# Side-chain swaps in a nanobody against a Caloramator ROK family protein

The target is a ROK family protein from an unclassified Caloramator, possibly just one domain of it: MTIHELSLMGDERAICAINRAAEYLGLAVANLINTFNPQLIVLGGDLIDVNDYYLNGTIENAKKYALPDLYESCTIKRADTKGDAIIKGATVLVLDNLFDNI

The starting nanobody, numbered sequentially along its chain: QVQLQESGGGLVQAGGSLRLSCAASGRISSTYAMGWFRQAPGTEREFVAAIEWSSGSPYYADSVKGRFTISIDKAKNTVYLQMNSLKPEDTAVYYCAAVKEDPGYYLKRYWGQGTQVTVSS

Predicted starting complex, target first:
């Protein structure tokens, strides 16, 4: 069973792992925002692609640590399933493979 | 607090069908998933099926795939389990479970009281 499926069952370890990973990924996103002042961050990865709770947790953690003005000028979103090739301004791509090793 | 009310259990012959229902009520919070577990005497509670609330995507234990179908009615805050081709080994107390997002982005699992399903040979 995947981490996503275990979380749907309410498995405490899966939920804890997702919450912890959202903290780490959110901090990494905040660091990228503070370092590069991007207009767009695109997130991808097996769990990001399917789990709205993980995506939203990542964004909330990024907001917590990013400089407010830079955060407000940056859009953070999931990668377009069409393979969006239209990139405007400064863009950062983040691929999250954290859960593939467990 | 969250309350879960199961219904639809009973006695049925092998090969028969039953439909379980579980309605969630109580404290308003976002539903992340709902599902079903079962427990036979002398065993641990085991996963049967779950459905992701937002997408309607279902997940099944291998032992019930192809025989059981989980579905939802979001307007009634209710999950259903259609159980077809029932076998004696499906005999158990079936528990509704809900995973809800509590304040502070906390996922927590809640249990119903259970409904008996008995499948005779």
């Amino acid at each position: 069973m995947t981490i996503h499926e275990l979380s749907l069952m309410g498995d405490e370890r899966a939920i804890c792992a997702i919450n912890r990973a959202a903290e780490y990924l959110g901090l990494a996103v905040a660091n990228l925002i503070n370092t590069f002042n991007p207009q767009l961050i695109v997130l991808g990865g097996d769990l990001i692609d399917v789990n709205d709770y993980y995506l939203n947790g990542t964004i909330e953690n990024a907001k917590k640590y990013a400089l407010p003005d830079l955060y407000e000028s940056c859009t953070i979103k999931r990668a377009d399933t069409k393979g969006d090739a239209i990139i405007k301004g400064a863009t950062v791509l983040v691929l999250d493979n954290l859960f593939d090793n467990i | 607090q969250v309350q879960l009310q199961e219904s639809g259990g009973g006695l049925v012959q092998a090969g028969g069908s039953l439909r379980l229902s579980c309605a969630a009520s109580g404290r308003i919070s976002s539903t992340y998933a709902m599902g079903w577990f079962r427990q036979a005497p002398g065993t641990e509670r085991e996963f049967v099926a779950a459905i992701e609330w937002s997408s309607g995507s279902p997940y099944y234990a291998d032992s019930v795939k192809g025989r059981f179908t989980i579905s939802i009615d979001k307007a009634k805050n209710t999950v259903y389990l259609q159980m077809n081709s029932l076998k004696p080994e499906d005999t158990a107390v079936y528990y509704c479970a809900a995973v809800k997002e509590d304040p502070g982005y906390y996922l927590k699992r809640y249990w119903g009281q259970g409904t008996q399903v008995t499948v005779s040979s």

Nothing here is measured in a lab: the structures are computed, and each outcome is judged by how a prediction model scores the interface.

## Mutant 1: E52F

The binder's Glu52, in CDR2, hydrogen-bonds to target His4 and rests against Leu8. With phenylalanine there, the mutant is far inferior by the score, so the starting design remains the running best. No reliable complex is predicted, leaving no new contacts to inspect. Plausibly the ring is too bulky, and it cannot replace the hydrogen bond.

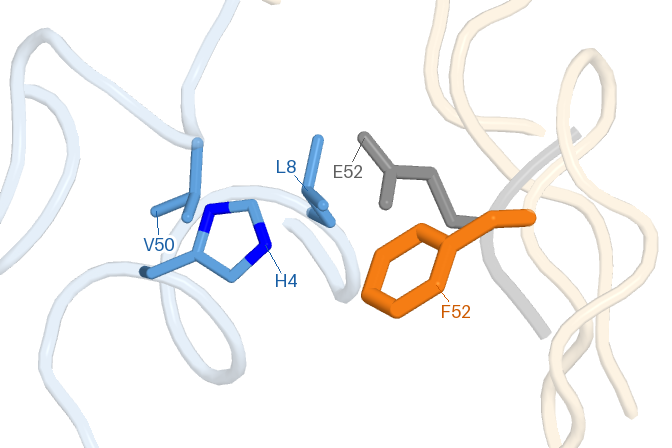
E52F beside target His4, Leu8 and Val50, with the old side chain gray, the new one orange and target residues blue. In every panel, a dashed line is a polar contact in that particular model; the text goes by what most predictions agree on, which may be fewer bonds.

## Mutant 2: Y32T+Y106F

Tyr32 in the binder's CDR1 hydrogen-bonds to target Ser7 and Asn51 and lies against Ser7, Leu8 and Tyr53. Tyr106 in CDR3 only grazes target Tyr53. By the score, this pair is far inferior to the running best, and its placement is uncertain. Threonine probably cannot span the surface Tyr32 covers, although the effects of the swaps cannot be separated.

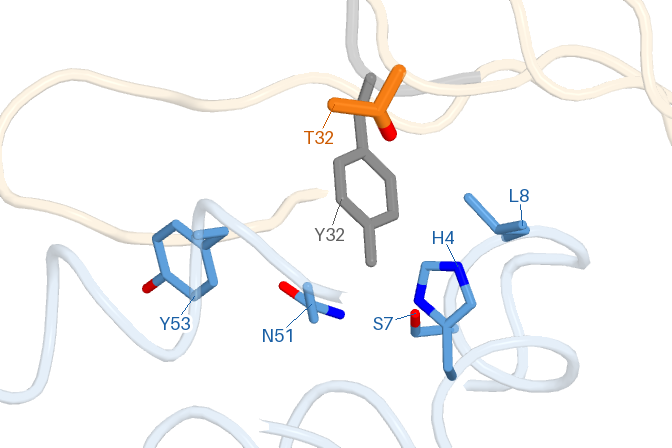
Y32T with target His4, Ser7, Leu8, Asn51 and Tyr53.

## Mutant 3: Y32G+L107F

Binder Tyr32 gives up the side chain that reaches target Ser7, Leu8, Asn51 and Tyr53, while CDR3's Leu107, which touches target Ile15 and Tyr53, becomes aromatic. The result is far inferior by the score, with no dependable binding geometry. Glycine may leave a gap and loosen CDR1, and phenylalanine may crowd its neighbors.

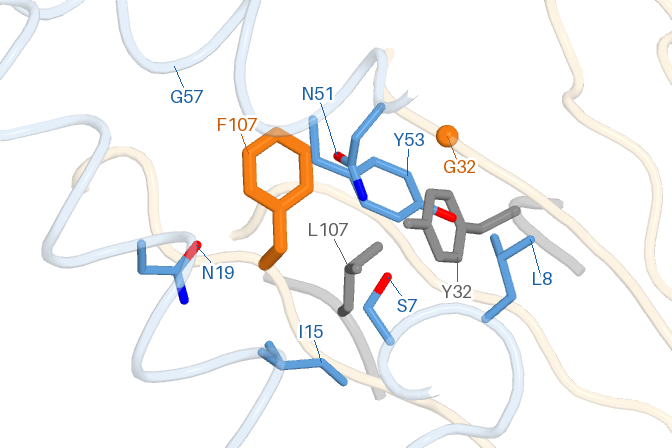
Y32G+L107F among target Ser7, Leu8, Ile15, Asn51 and Tyr53.

## Mutant 4: R109E

Arg109 in the binder's CDR3 hydrogen-bonds to the backbone of target Met9 and lies over Gly10. Reversing its charge makes a mutant far inferior by the score, and the model cannot settle on a complex. Arginine can donate a hydrogen bond to a backbone carbonyl, whereas glutamate cannot. The nearby target Asp11 and Glu12 may also repel an acid.

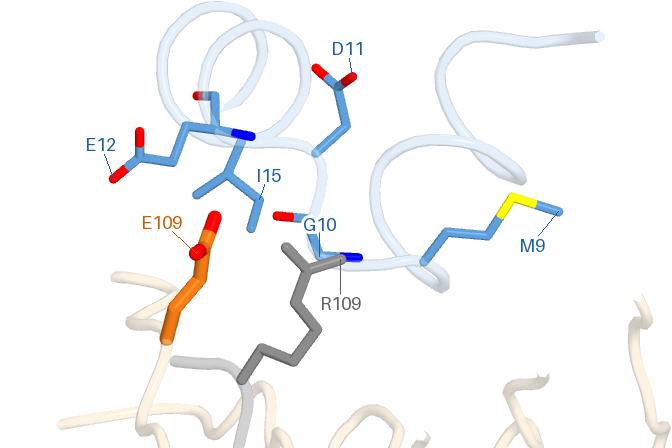
R109E near target Met9, Gly10, Asp11 and Glu12.

## Mutant 5: V99N+Y105R

Both swaps fall in CDR3. Val99 sits against target Gly10, while binder Tyr105 contacts target Tyr53 and Glu60 and bonds to Tyr53 through its own backbone. The score puts the mutant down as far inferior to the running best. No trustworthy pose emerges. Burying a polar asparagine could be costly, as could losing the tyrosine ring, but neither is tested alone here.

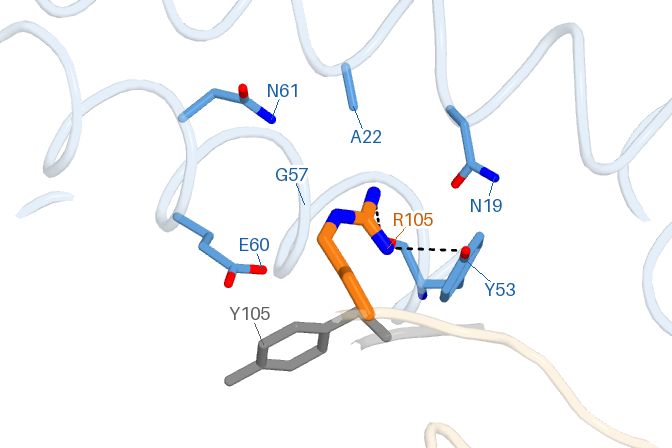
Y105R with target Asn19, Tyr53, Gly57 and Glu60.

## Mutant 6: L107P

Proline replaces binder Leu107, the side chain nestled against target Ile15 and Tyr53. This single swap is far inferior by the score and leaves the docking unresolved. Proline has less reach, restricts the backbone and lacks an amide hydrogen, so it may disturb both the hydrophobic contact and the shape of CDR3.

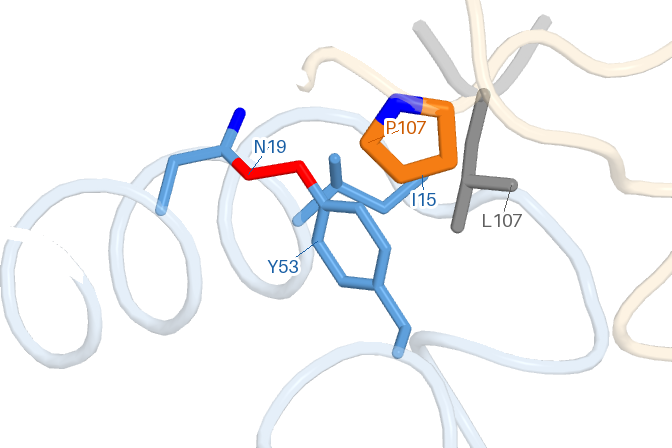
L107P beside target Ile15, Asn19 and Tyr53.

## Mutant 7: A33I

Ala33 in CDR1 touches target Leu8. Enlarging it to isoleucine proves far inferior by the score, and no credible interface is predicted. Extra hydrophobic bulk helps only where there is room for it, and the likely reading is that alanine already fills the space next to that leucine.

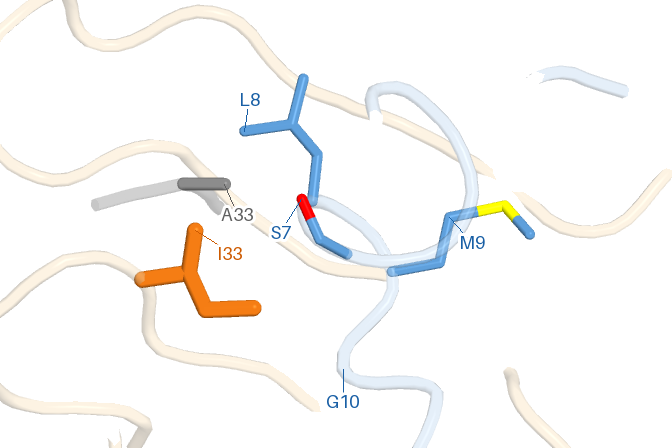
A33I facing target Ser7, Leu8, Met9 and Gly10.

## Mutant 8: Y32L+Y59F

Binder Tyr32, the hydrogen-bond partner of target Ser7 and Asn51, becomes leucine. CDR2's Tyr59, which leans on target Glu5 and Leu8, loses its hydroxyl. Together they are far inferior by the score, without a pose worth interpreting. Every mutant so far that removes the ring at binder position 32 has fared badly, which suggests it matters, though each carries a second swap.

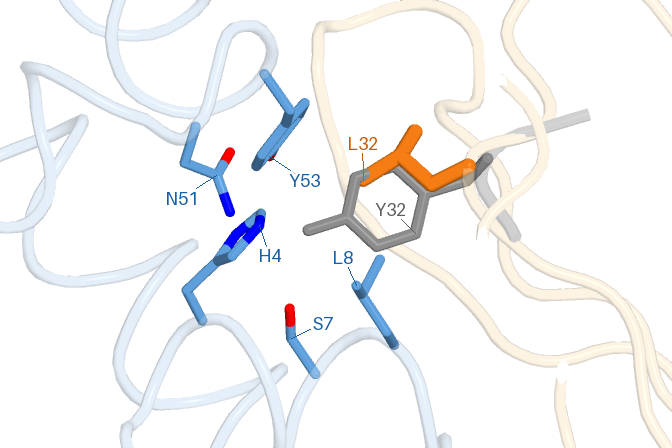
Y32L among target His4, Ser7, Leu8, Asn51 and Tyr53.

## Mutant 9: R109H

Histidine takes the place of binder Arg109, which reaches target Gly10 and the Met9 backbone. Against the running best, still the starting design, it is far inferior by the score. The predicted arrangement is unreliable. Histidine can donate a hydrogen bond, but it is shorter, stiffer and mostly neutral, so it probably cannot stand in for arginine.

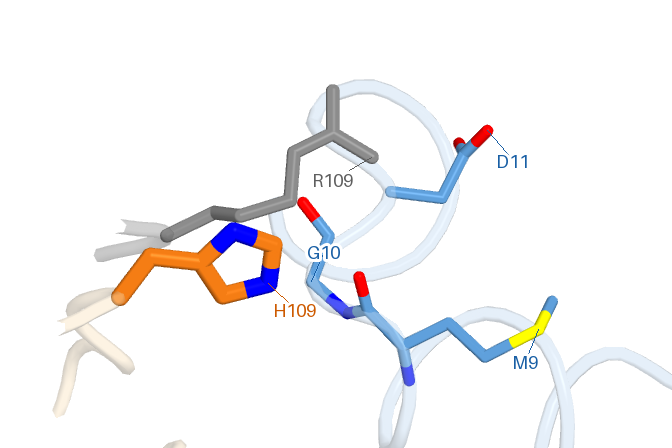
R109H next to target Met9, Gly10 and Asp11.

## Mutant 10: L107F

The phenylalanine swap from mutant 3 now appears alone, at the binder leucine that meets target Ile15 and Tyr53. It is far inferior by the score, again with no well-defined complex. This swap is therefore damaging even with binder Tyr32 intact, perhaps because a flat ring fits poorly where a branched chain sits. The separate cost of Y32G remains unknown.

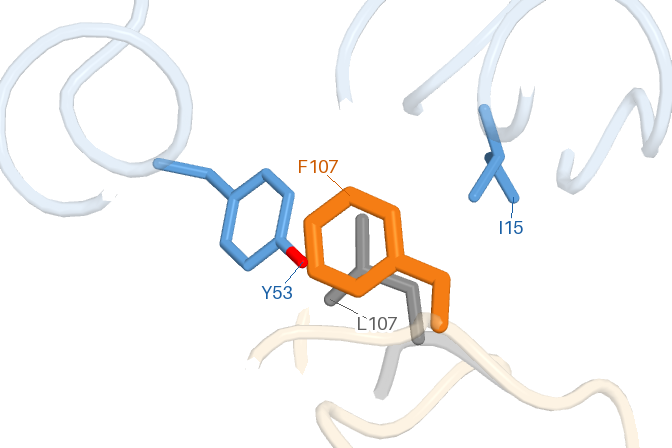
L107F with target Ile15 and Tyr53.

## Mutant 11: R109M

Binder Arg109, bonded to the target's Met9 backbone and lying on Gly10, becomes methionine. The mutant is inferior by the score, though less severely than the earlier swaps here, and is not kept.

Met109 still touches target Gly10 but loses the hydrogen bond. Elsewhere, binder Val99 gains contact with target Ile15, binder Tyr106 meets target Asn19, and the backbone of binder Leu107 bonds to that same asparagine. A long, flexible chain seems to preserve arginine's packing role, while the added contacts apparently do not make up for its charged tip.

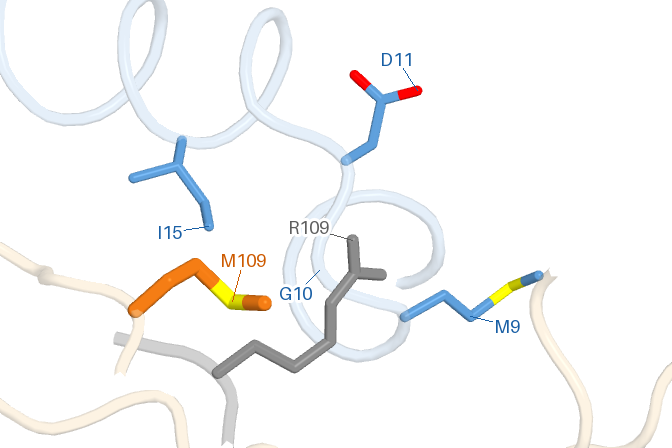
R109M alongside target Met9, Gly10, Asp11 and Ile15.

## Mutant 12: E52H+V99R

Binder Glu52, which contacts target His4 and Leu8, becomes histidine, and binder Val99, against target Gly10, becomes arginine. By the score the combination is far inferior, and the model finds no convincing placement. Arginine may be too large for the valine's close approach, or histidine may pair poorly with target His4.

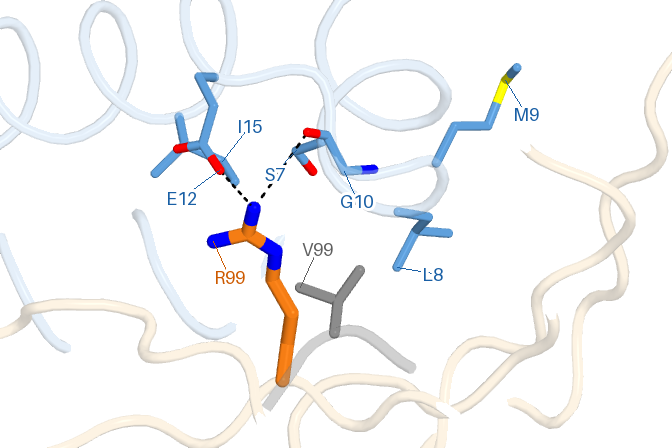
V99R near target Leu8, Met9, Gly10, Glu12 and Ile15.

## Mutant 13: L107Y

Tyrosine goes in at binder Leu107, opposite target Ile15 and Tyr53. The outcome is far inferior by the score, with no reliable contacts to read. It echoes the phenylalanine result: the site seems unsuited to an aromatic ring, and adding a hydroxyl offers no rescue.

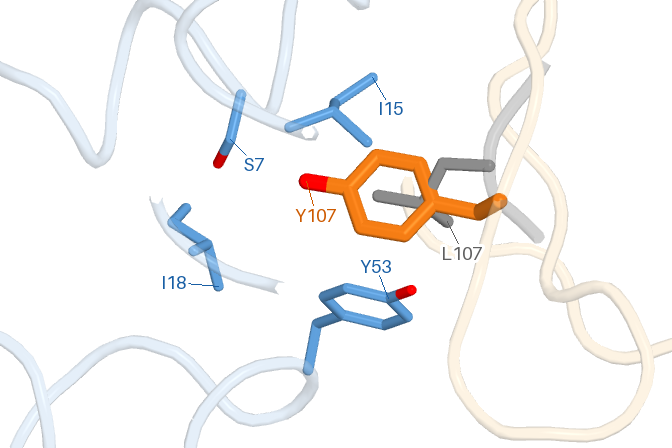
L107Y among target Ser7, Ile15, Ile18 and Tyr53.

## Mutant 14: Y59F+L107S

Binder Tyr59, on target Glu5 and Leu8, becomes phenylalanine, while binder Leu107, on target Ile15 and Tyr53, shrinks to serine. This mutant comes out far inferior by the score, and its pose is doubtful. Given the sensitivity of position 107, lost hydrophobic contact is the natural suspect, but Y59F is never tested by itself and could contribute.

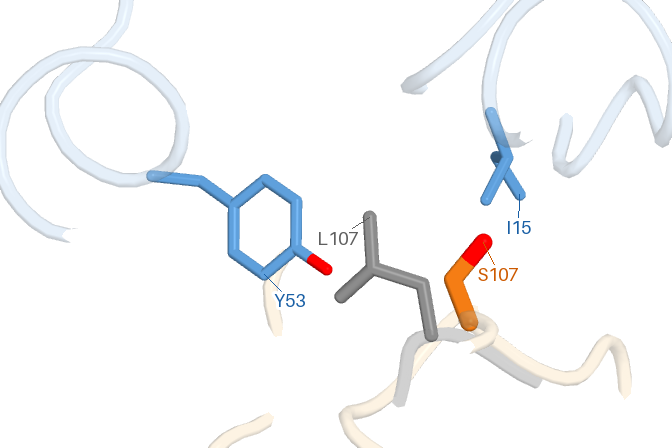
L107S overlaid on the running best's pose, beside target Ile15 and Tyr53.

## Mutant 15: E52R+E101F

Two binder glutamates change: Glu52, which bonds to target His4 and touches Leu8, and CDR3's Glu101, which rests on target Tyr53. The pair is far inferior by the score and yields no settled complex. All the mutants that replace binder Glu52 do poorly, consistent with a preference for its size or charge, though E101F may share the blame here.

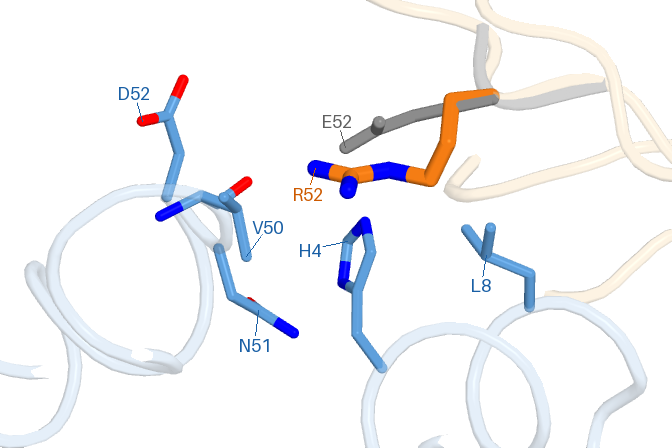
E52R placed on the running best's pose, near target His4, Leu8, Asn51 and Asp52.

## Mutant 16: V99Y+R109N

Binder Val99 and Arg109 both lie against target Gly10, and the arginine also bonds to the target's Met9 backbone. Swapping both is far inferior by the score, with the binding geometry left uncertain. Glycine lets a partner come very close, so tyrosine could clash there, while asparagine is probably too short to do arginine's job.

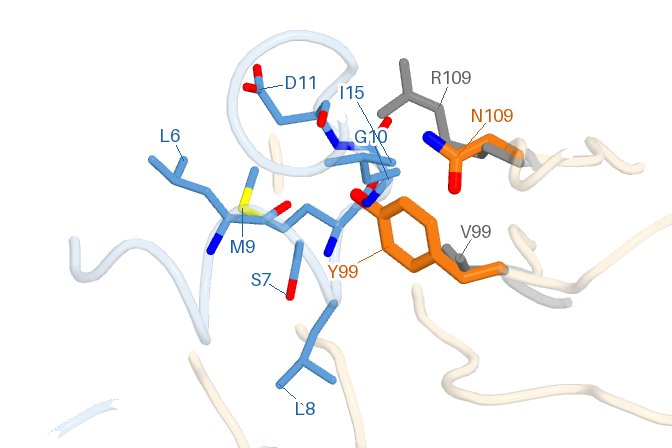
V99Y+R109N superimposed on the running best's pose, around target Leu8, Met9, Gly10 and Asp11.

## Mutant 17: Y32W+Y59L

Binder Tyr32, which bonds to target Ser7 and Asn51 and touches Leu8 and Tyr53, becomes tryptophan. Binder Tyr59, against target Glu5 and Leu8, becomes leucine. This mutant is superior by the score, and both swaps carry forward into the new running best.

Trp32 lies against target His4, Leu8, Asn51 and Tyr53. It gives up the hydrogen bond to Asn51 but bonds to both the side chain and backbone of Ser7. Binder Leu59 keeps target Glu5 and trades Leu8 for Met9. Unlike threonine, glycine or leucine, tryptophan retains an aromatic face and a hydrogen-bond donor, and its broader ring may explain the gain. Neither swap is isolated, however, so the credit belongs to the pair.

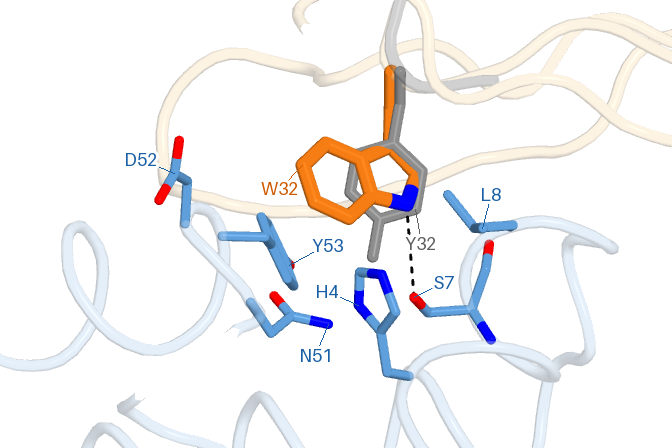
Y32W with target His4, Ser7, Leu8, Asn51 and Tyr53.

## Mutant 18: Y105D

In the running best, binder Tyr105 touches target Gly57 and Glu60, hydrogen-bonds to Glu60, and uses its backbone to bond to target Tyr53. Aspartate in its place is superior by the score, so Y105D joins Y32W+Y59L in the running best.

Asp105 makes no persistent contact with the target, while the binder's framework Phe37 regains the contact with target Met9 seen in the starting design. The contacts do not really explain the improvement, although a small shift in how the nanobody sits is possible.

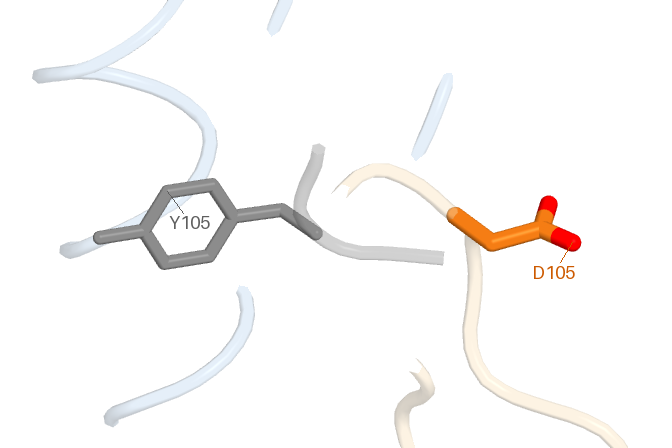
Y105D with the previous binder overlaid on the new pose, and no target residue near enough to draw.

## Mutant 19: R109W

Binder Arg109 still bonds to the target's Met9 backbone and covers Gly10, and now becomes tryptophan. The mutant is far inferior to the running best by the score, so arginine stays. No dependable complex is predicted. Tryptophan has a donor, but its rigid bulk probably cannot follow arginine's slender path to the backbone.

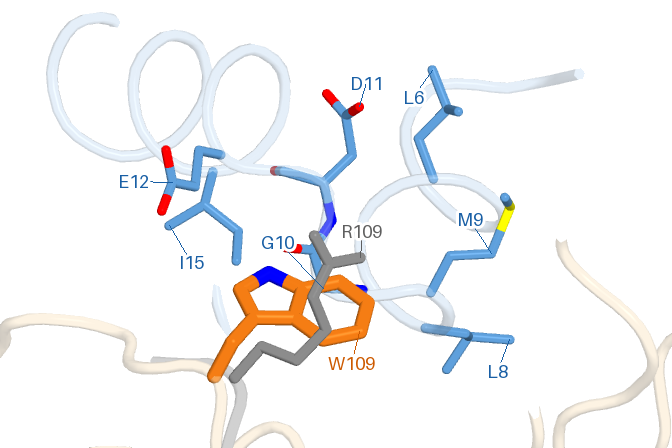
R109W set on the running best's pose, by target Met9, Gly10, Asp11 and Glu12.

## The overall best design

The best design is mutant 18, carrying Y32W+Y59L+Y105D. It is far superior to the start by the score, and its interface is predicted with confidence.

Its sequence: QVQLQESGGGLVQAGGSLRLSCAASGRISSTWAMGWFRQAPGTEREFVAAIEWSSGSPLYADSVKGRFTISIDKAKNTVYLQMNSLKPEDTAVYYCAAVKEDPGDYLKRYWGQGTQVTVSS

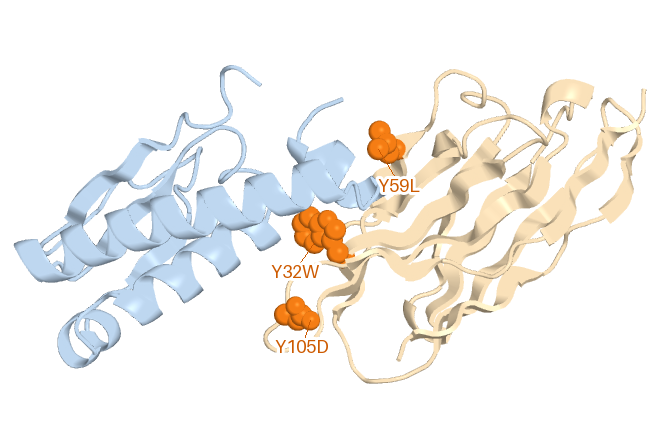
The whole final complex, with the target pale blue, the binder pale orange and the side chains from Y32W+Y59L+Y105D as orange spheres.

## What this target wants from a binder

The predictions favor a binder that wraps the target's helix from His4 to Met9, approaches Gly10 closely, and covers Ile15 and Tyr53. At binder position 32 they favor a large aromatic side chain with a hydrogen-bond donor, the best version being tryptophan paired with leucine at 59. In the final model, Leu59 and the framework's Phe37 and Phe47 gather around target Met9, though neither phenylalanine is ever swapped.

Single swaps give the clearest guidance. They favor keeping the binder's small Ala33 against target Leu8, its branched Leu107 against target Ile15 and Tyr53, and its long Arg109 reaching the target's Met9 backbone. Binder Glu52 also looks worth keeping, although in the final model it touches target Leu8 without the bond to His4. Compact Val99 appears suited to target Gly10, but that evidence comes only from double mutants. Binder position 105 needs no direct contact, and aspartate is favored there over tyrosine.

The predictions disfavor aromatic rings or proline at binder position 107, isoleucine at 33, phenylalanine at 52, and every tested replacement of Arg109, with methionine the least costly. One open question is binder Glu101, which rests on target Tyr53 but sits near the like charge of target Glu60 and is never changed alone.